Residue replacements in an antibody Fv designed against a bacterial DUF3168 domain-containing protein

Target, the DUF3168 domain-containing protein (residues unprefixed): MSVDTIEKAIRSILVNNSTVKAITTRCYPATLPQDPTYPLILFFKVTGNRDHHLQGPSGLAHPRFQVEAWATTYDAAKALANAIRGALDGYKGTVGTVVIGSILIESERDVYEDAVSCHRVIMDFFVWHSE

Starting Fv (heavy chain H:, light chain L:, each numbered sequentially): VH: EVQLQESGPSLVKPSQTLSLTCSVTGVSVNENQWNWIRKFPGNKFEYMGYIIPMGVTNYNPSLKSRISFTRDTSKNQFYLKLNSVTTEDTATYYCAIQSLDIWGAGTTVTVSS VL: DVVMTQSPVSLPVSLGDQASISCRSSQSLLNKYGANFLHWFLQKPGQSPKLLIYKASNRVSGVPDRFSGSGSGTDFTFKISRVEAEDLGVYFCFQDFYTPYTFGGGTKLEIK

The predicted pose of the binder on its target:
Amino acid sequence: MSVDTIEKAIRSILVNNSTVKAITTRCYPATLPQDPTYPLILFFKVTGNRDHHLQGPSGLAHPRFQVEAWATTYDAAKALANAIRGALDGYKGTVGTVVIGSILIESERDVYEDAVSCHRVIMDFFVWHSE
Amino acid sequence: EVQLQESGPSLVKPSQTLSLTCSVTGVSVNENQWNWIRKFPGNKFEYMGYIIPMGVTNYNPSLKSRISFTRDTSKNQFYLKLNSVTTEDTATYYCAIQSLDIWGAGTTVTVSS
Amino acid sequence: DVVMTQSPVSLPVSLGDQASISCRSSQSLLNKYGANFLHWFLQKPGQSPKLLIYKASNRVSGVPDRFSGSGSGTDFTFKISRVEAEDLGVYFCFQDFYTPYTFGGGTKLEIK
């Protein structure tokens, strides 16, 4: 299977991880289907001033990703978040053609979304990879 | 480079709906968290809320009954509607990306008869 | 709502002085990873706000090292080691740990 972007690589790590996939394989970059099924993972690249100052001297791409665990109960959201962190934090390896030097968690916070009655666990990761 | 620019009316009458547009370049409106913030006379900021890539919104409870955010991927814009405005809604309105990393230039709205 | 209390409201300085601004939150902004969700902005007259310090102590790229942030939990400090004319304006602390996110009342840095 060909993996040719960092986004596809991150999705592949998550959906193939044994702990994560025991909870869910619903892992969406950027957008969700209408009325999605929970629990789920939403992830996207963070763009802003802070991205520019994370560029490494070796020319390696150094994007920041926000990865979110969504579930209808707090305990389920935290369990999925712990599985995501286990799959990503400290990761080093090659996924298809993408070489990942490291993934490191920077922060985590909990948010409740009243409109859909869901818990979000929001994790920020630094990702070092070759393009 | 990411750039944001607010646009809309500079004068709105009480009880009307304020509608503002944030025009985005450099990234997709569908791939980031987008925020509205306003600054009242006297340098007091209020965070109004956000919309995330799922289209889920989170509004400041003080505004929840009057406010809505939407976006248009084809125009790469996102929008604020604020219903039933009063003179207390007179402010400069800003849009911003993610954790307020980059702000638009701001647009001043006066609510007056 | 988390209340953010800044002091002083106005800070008159001479150029070259050290400036110090306090921000206190009504609840802890520190997470289990040691990150403080407290940020500092400057708004110069006629400009939009500019992020200077994120997560209490991290300077945004391009922000001079005369600017610094410190503190943890509920008590935070922003400092300018040597005030320059371009530093004048209103400084705000901001928290994004608890919704609704909230700003401090601002501190106007101005010439004596």

All structures and all changes in binding came from computation, and none was measured.

The first step, H:p.Met54Ile in CDR-H2, left predicted affinity about level. Isoleucine lay against target Leu32, Leu42 and Trp70 just as methionine had, suggesting that either side chain suited this hydrophobic patch. Elsewhere, H:Asp101 lost a backbone hydrogen bond to Asn49. The starting design remained the running best.

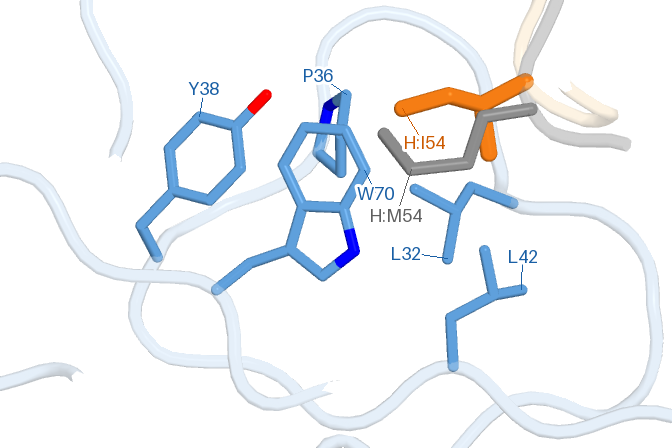
H:p.Met54Ile near target Leu32, Leu42 and Trp70, with the old side chain gray, the new one orange and target residues blue, as in all close-ups. Throughout, dashed lines are the polar contacts of just the one model drawn; a bond that most other predictions lack is treated as absent in the text.

The second step, H:p.Thr57Leu + H:p.Asp101Asn + L:p.Tyr33Lys + L:p.Phe97Tyr, gave a large predicted loss and was discarded. No reliable complex emerged. H:Asp101 in CDR-H3 had formed a salt bridge with Arg50, which neutral asparagine could not retain. L:Tyr33 in CDR-L1 had hydrogen-bonded to Arg85 and Glu108, and lysine there would bring a like charge toward Arg85. Either replacement could have contributed, but neither was isolated.

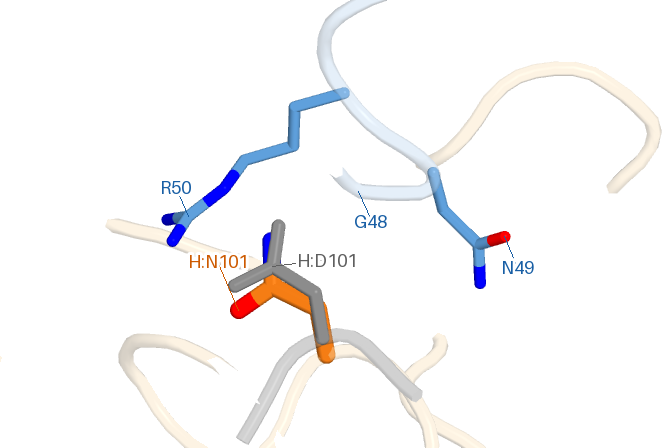
H:p.Asp101Asn, laid onto the earlier pose, near target Gly48, Asn49 and Arg50.

Next, H:p.Pro53Val + H:p.Met54Arg + H:p.Val56Ile + L:p.Ala35Ser was computed to be favorable and became the running best. In CDR-H2, H:Pro53 had touched Ala30 and Phe44, whereas valine met Thr31 and took over the Leu32, Leu42 and Trp70 patch. H:Arg54 lay along the target loop from Leu32 to Gln34, and H:Ile56 added Val116 to its contacts with Trp70 and Glu113. In CDR-L1, L:Ser35 hydrogen-bonded to the Glu106 backbone, which alanine had only grazed. H:Asn58 also gained a bond to the Tyr112 backbone. Fuller packing and new polar contacts plausibly helped, although no single replacement could be credited.

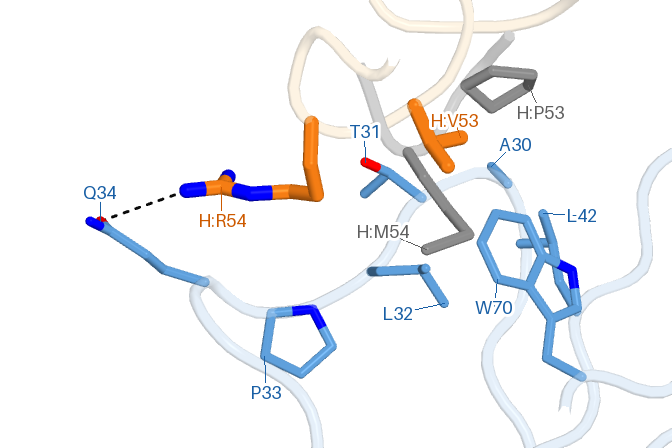
H:p.Pro53Val + H:p.Met54Arg near target Ala30 to Gln34, Leu42 and Trp70.

With H:p.Asn58Val, predicted affinity fell sharply, and the running best was unchanged. This CDR-H2 asparagine had hydrogen-bonded to Glu113 and to the backbone of Tyr112. A valine side chain can make neither bond, which may explain why the variant could not be placed on the target with confidence.

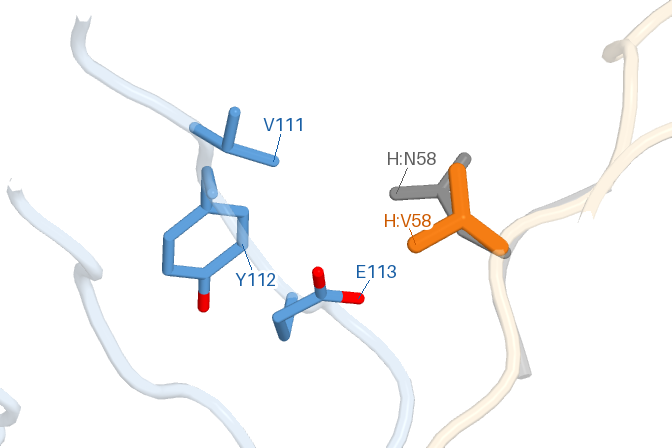
H:p.Asn58Val, laid onto the earlier pose, near target Val111, Tyr112 and Glu113.

The fifth step, H:p.Ile56Phe + H:p.Gln98Tyr + L:p.Lys32Gln + L:p.Ser61Leu, was computed to be strongly unfavorable and was dropped. H:Phe56 kept Trp70 and Val116 but no longer touched Glu113, and H:Asn58 lost both hydrogen bonds. In CDR-H3, H:Tyr98 traded a bond to Gln66 for one to the Thr47 backbone. L:Gln32 escaped the like charge of Arg85 but reduced a salt bridge with Glu108 to a hydrogen bond, while L:Leu61 newly reached His52. The lost polar contacts may have outweighed these additions.

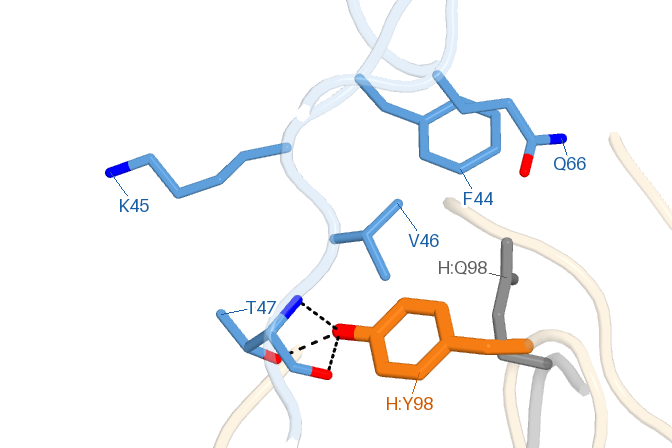
H:p.Gln98Tyr near target Val46, Thr47 and Gln66.

A predicted gain followed H:p.Asn32Tyr in CDR-H1, and it was carried forward. Asparagine had hydrogen-bonded to the Thr47 backbone; tyrosine instead rested against Phe44 and Thr47, and H:Gln98 also came into contact with Phe44. Covering this aromatic strand residue was apparently worth more than the hydrogen bond.

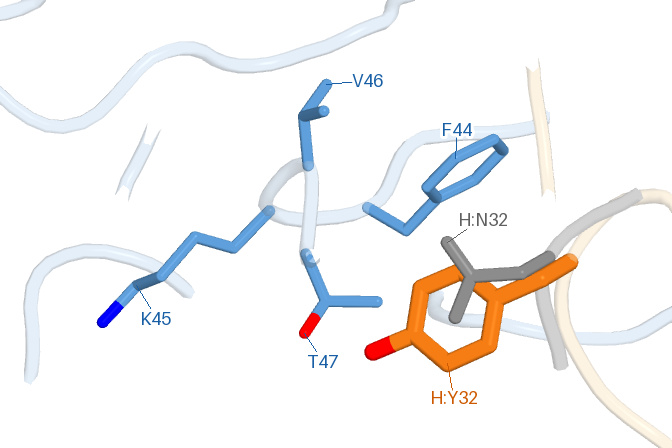
H:p.Asn32Tyr near target Phe44 and Thr47.

The seventh step, H:p.Tyr32Asn + H:p.Val53Pro + H:p.Ile56Val + H:p.Asn58Arg, lowered predicted affinity greatly and was not kept. Its binding position was unresolved. Three replacements restored starting residues, presumably giving up packing around Phe44, Trp70 and Val116. The fourth removed H:Asn58, whose replacement alone had already been costly in the model.

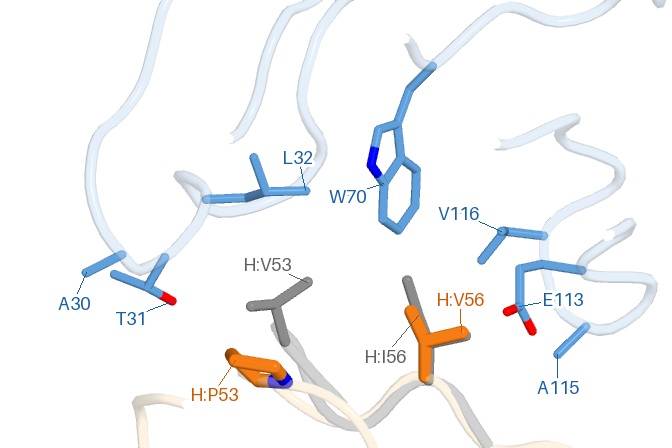
H:p.Val53Pro + H:p.Ile56Val, laid onto the earlier pose, near target Leu32, Trp70 and Val116.

For H:p.Ile52Asp + H:p.Val53Leu + H:p.Ile102Glu + L:p.His39Gln, the predicted loss was large, and the running best stood. No dependable pose was found. H:Ile52 had lain against Trp70 and Arg120, and H:Ile102 against Gly48, so two nonpolar contact residues became charged. Leucine may also have crowded the patch occupied by H:Val53, whereas L:His39 had only brushed Arg50. The individual effects could not be separated.

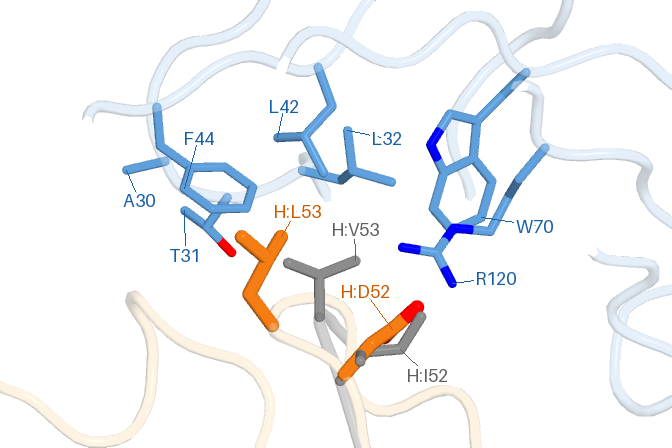
H:p.Ile52Asp + H:p.Val53Leu, laid onto the earlier pose, near target Leu32, Leu42, Trp70 and Arg120.

The ninth step, L:p.Asp96Ser in CDR-L3, was computed to be highly unfavorable and was set aside. Aspartate had held Arg109 through a salt bridge and a backbone hydrogen bond. With short, uncharged serine the modelled complex became uncertain, suggesting that this charge pair anchored the loop.

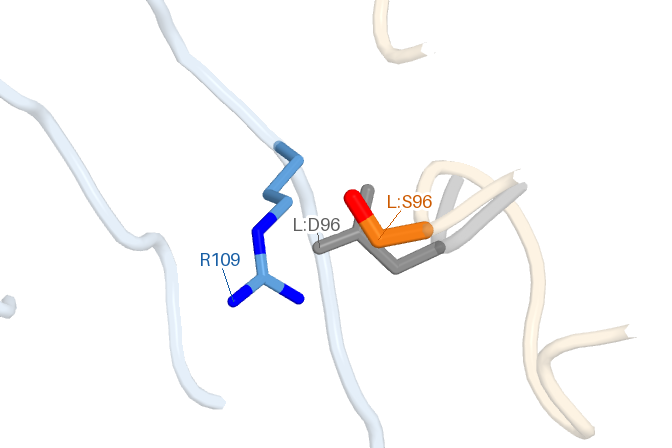
L:p.Asp96Ser near target Arg109.

Predicted affinity rose with L:p.Phe97Tyr, also in CDR-L3, and this variant became the running best. Both rings lay against Arg109, a common pairing of an aromatic face with a cation, while L:Tyr33 lost its hydrogen bond to Glu108. These contacts did not explain the gain. The same replacement had been part of the second step, showing how a group can conceal a useful member.

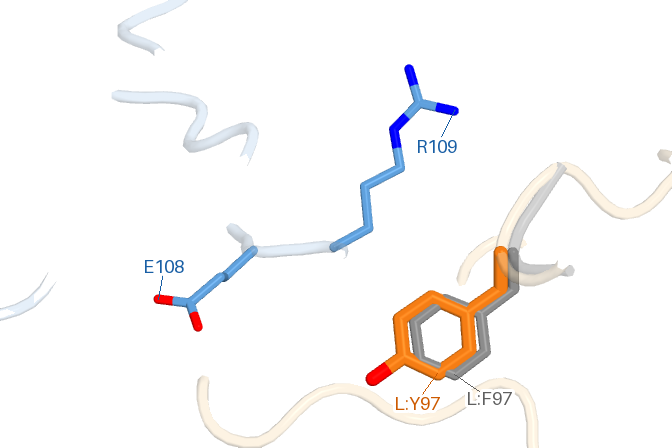
L:p.Phe97Tyr near target Glu108 and Arg109.

The eleventh step, H:p.Ile52Gln in CDR-H2, brought a steep predicted loss and was discarded. Isoleucine had been seated against Trp70 and Arg120, and glutamine yielded no trustworthy pose. Together with the earlier aspartate variant, this suggested that the site preferred a nonpolar side chain, even beside an arginine.

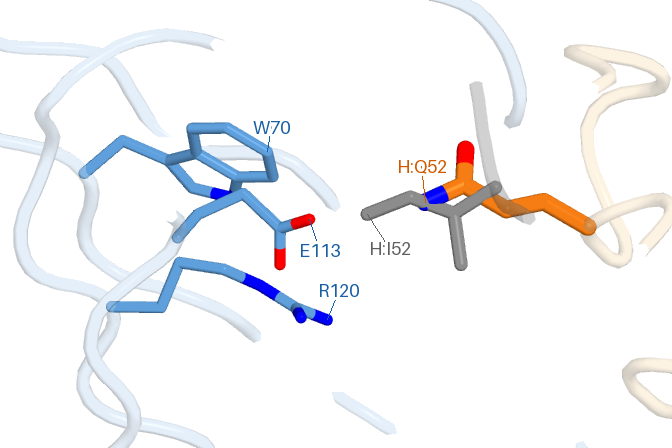
H:p.Ile52Gln near target Trp70, Glu113 and Arg120.

The combination H:p.Asn30Tyr + H:p.Gln98Tyr + L:p.Asn31Tyr + L:p.Phe37Glu was computed to be very unfavorable, leaving the running best in place. H:Tyr30 remained peripheral, near Thr31. H:Tyr98 again bonded to Thr47, giving up Gln66 and Phe44. In CDR-L1, L:Tyr31 exchanged a bond to the Glu108 backbone for bonds to Lys78 and Glu108. L:Glu37 bonded to Ser107 but lost the ring's packing along Ser107 to Arg109. H:Tyr32 also left Thr47, and L:Lys55 lost its bond to Ser107. The new hydrogen bonds apparently failed to offset these losses, though no one cause was established.

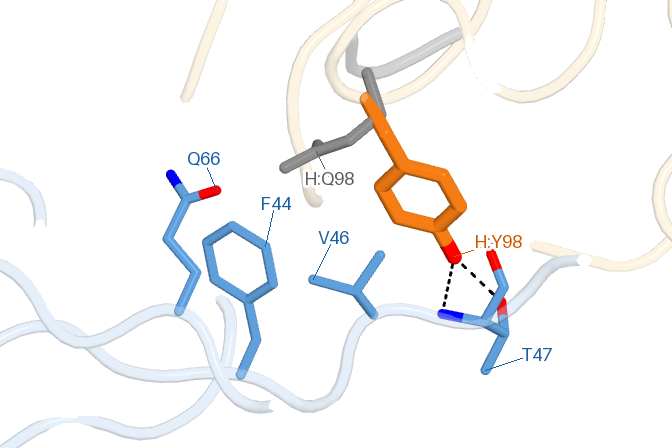
H:p.Gln98Tyr near target Phe44, Val46, Thr47 and Gln66.

Predicted affinity dropped heavily with H:p.Ile56Pro, which was not retained. Isoleucine had spanned Trp70, Glu113 and Val116, and the variant had no well-defined placement. Proline probably reached less of this surface and may have distorted the CDR-H2 backbone.

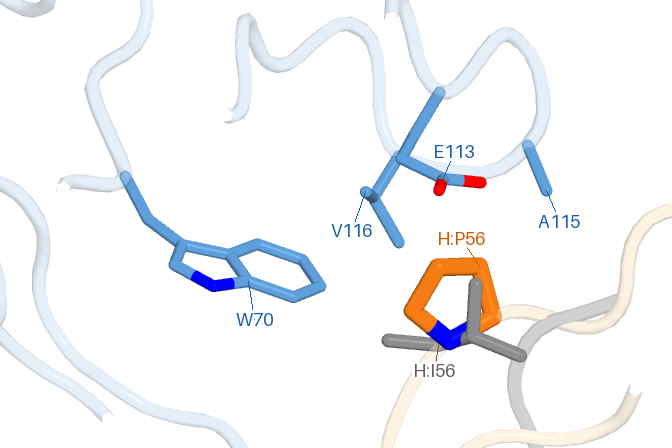
H:p.Ile56Pro near target Trp70, Glu113 and Val116.

The fourteenth step, H:p.Tyr50Phe + H:p.Val53Leu + H:p.Thr57Ser + L:p.Tyr54Arg, produced a large predicted loss and was dropped. The model could not settle on a complex. Phenylalanine lacked the hydroxyl with which H:Tyr50 had bonded to Glu113 and Arg120, and arginine at framework position L:54 would set a positive charge where tyrosine had rested on Arg50. H:Leu53 again occurred only in a group, and H:Thr57 had been marginal, so the cause remained open.

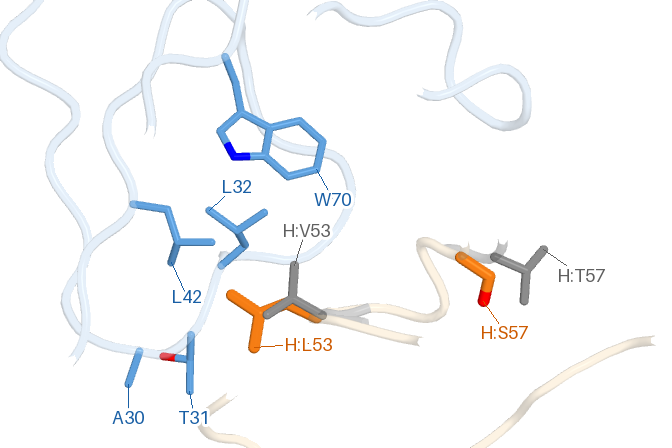
H:p.Val53Leu + H:p.Thr57Ser, laid onto the pose of the running best or shown in the variant, near target Thr31, Leu32, Leu42 and Trp70.

With L:p.Tyr97Asn, predicted affinity was essentially unchanged, and tyrosine was kept. Asparagine only skimmed Arg109 and Asp110, and L:Asn31 lost its bond to the Glu108 backbone. Ring packing on Arg109 therefore seemed dispensable, although the contacts did not show why the loss was tolerated.

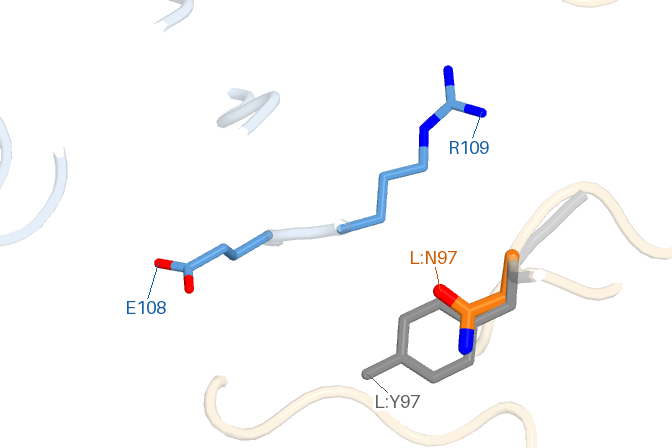
L:p.Tyr97Asn near target Glu108 and Arg109.

The sixteenth step, L:p.Tyr33Phe in CDR-L1, was computed to be unfavorable and was not adopted. The ring still met Arg85, Ile105 and Glu108, but lost the hydrogen bond to Arg85 and the contact with Ser107. Neighboring L:Lys32 lost its salt bridge with Glu108 and came close to the like charge of Arg85. The hydroxyl thus appeared to help position the loop.

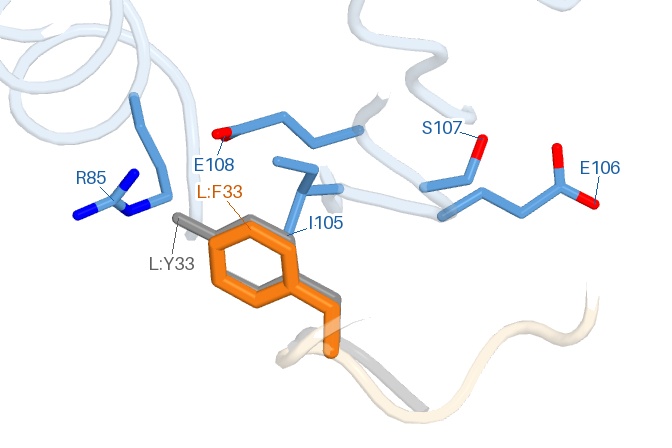
L:p.Tyr33Phe near target Arg85, Ile105, Ser107 and Glu108.

Predicted affinity fell with H:p.Asp101Leu in CDR-H3, and aspartate was retained. Leucine touched target His53 and Leu54 in place of Arg50, and H:Val53 lost contact with Thr31. The new nonpolar contacts apparently did not compensate for the salt bridge with Arg50.

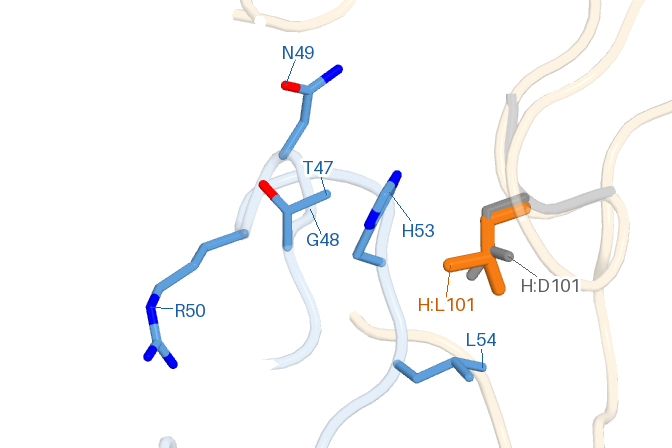
H:p.Asp101Leu near target Arg50, His53 and Leu54.

The best design overall, from the tenth step, carried H:p.Asn32Tyr + H:p.Pro53Val + H:p.Met54Arg + H:p.Val56Ile + L:p.Ala35Ser + L:p.Phe97Tyr. It showed a large predicted gain over the start and a confidently modelled interface.

Final Fv: VH: EVQLQESGPSLVKPSQTLSLTCSVTGVSVNEYQWNWIRKFPGNKFEYMGYIIVRGITNYNPSLKSRISFTRDTSKNQFYLKLNSVTTEDTATYYCAIQSLDIWGAGTTVTVSS VL: DVVMTQSPVSLPVSLGDQASISCRSSQSLLNKYGSNFLHWFLQKPGQSPKLLIYKASNRVSGVPDRFSGSGSGTDFTFKISRVEAEDLGVYFCFQDYYTPYTFGGGTKLEIK

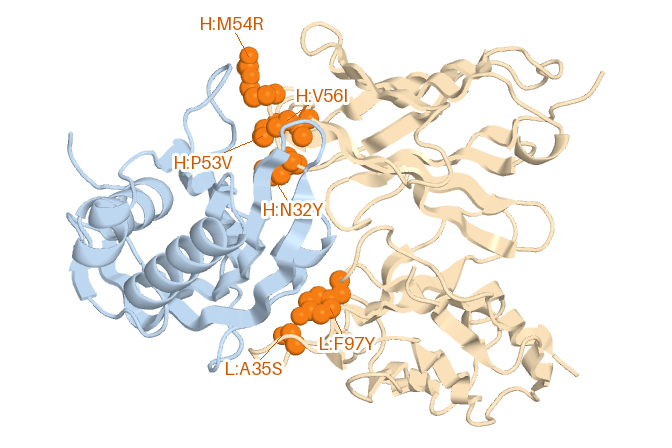
The final complex, with the target pale blue, the binder pale orange and side chains that differ from the start as orange spheres.

The predictions favored nonpolar cover over target Leu32, Leu42, Trp70 and Val116, supplied by H:Ile52, H:Val53 and H:Ile56, and an aromatic ring at H:32 against Phe44. Around this packing, they favored acidic side chains at L:96 and H:101 for Arg109 and Arg50, asparagine at H:58 for Tyr112 and Glu113, and the hydroxyl of L:Tyr33 for Arg85. H:Tyr50, H:Gln98 and L:Phe37 also carried contacts, but were replaced only in groups. H:54 accepted methionine or isoleucine in the starting design, and L:97 accepted tyrosine or asparagine. The predictions argued against a polar residue at H:52, proline at H:56, neutralizing either acidic anchor, and stripping the hydrogen-bonding groups from H:58 or L:33.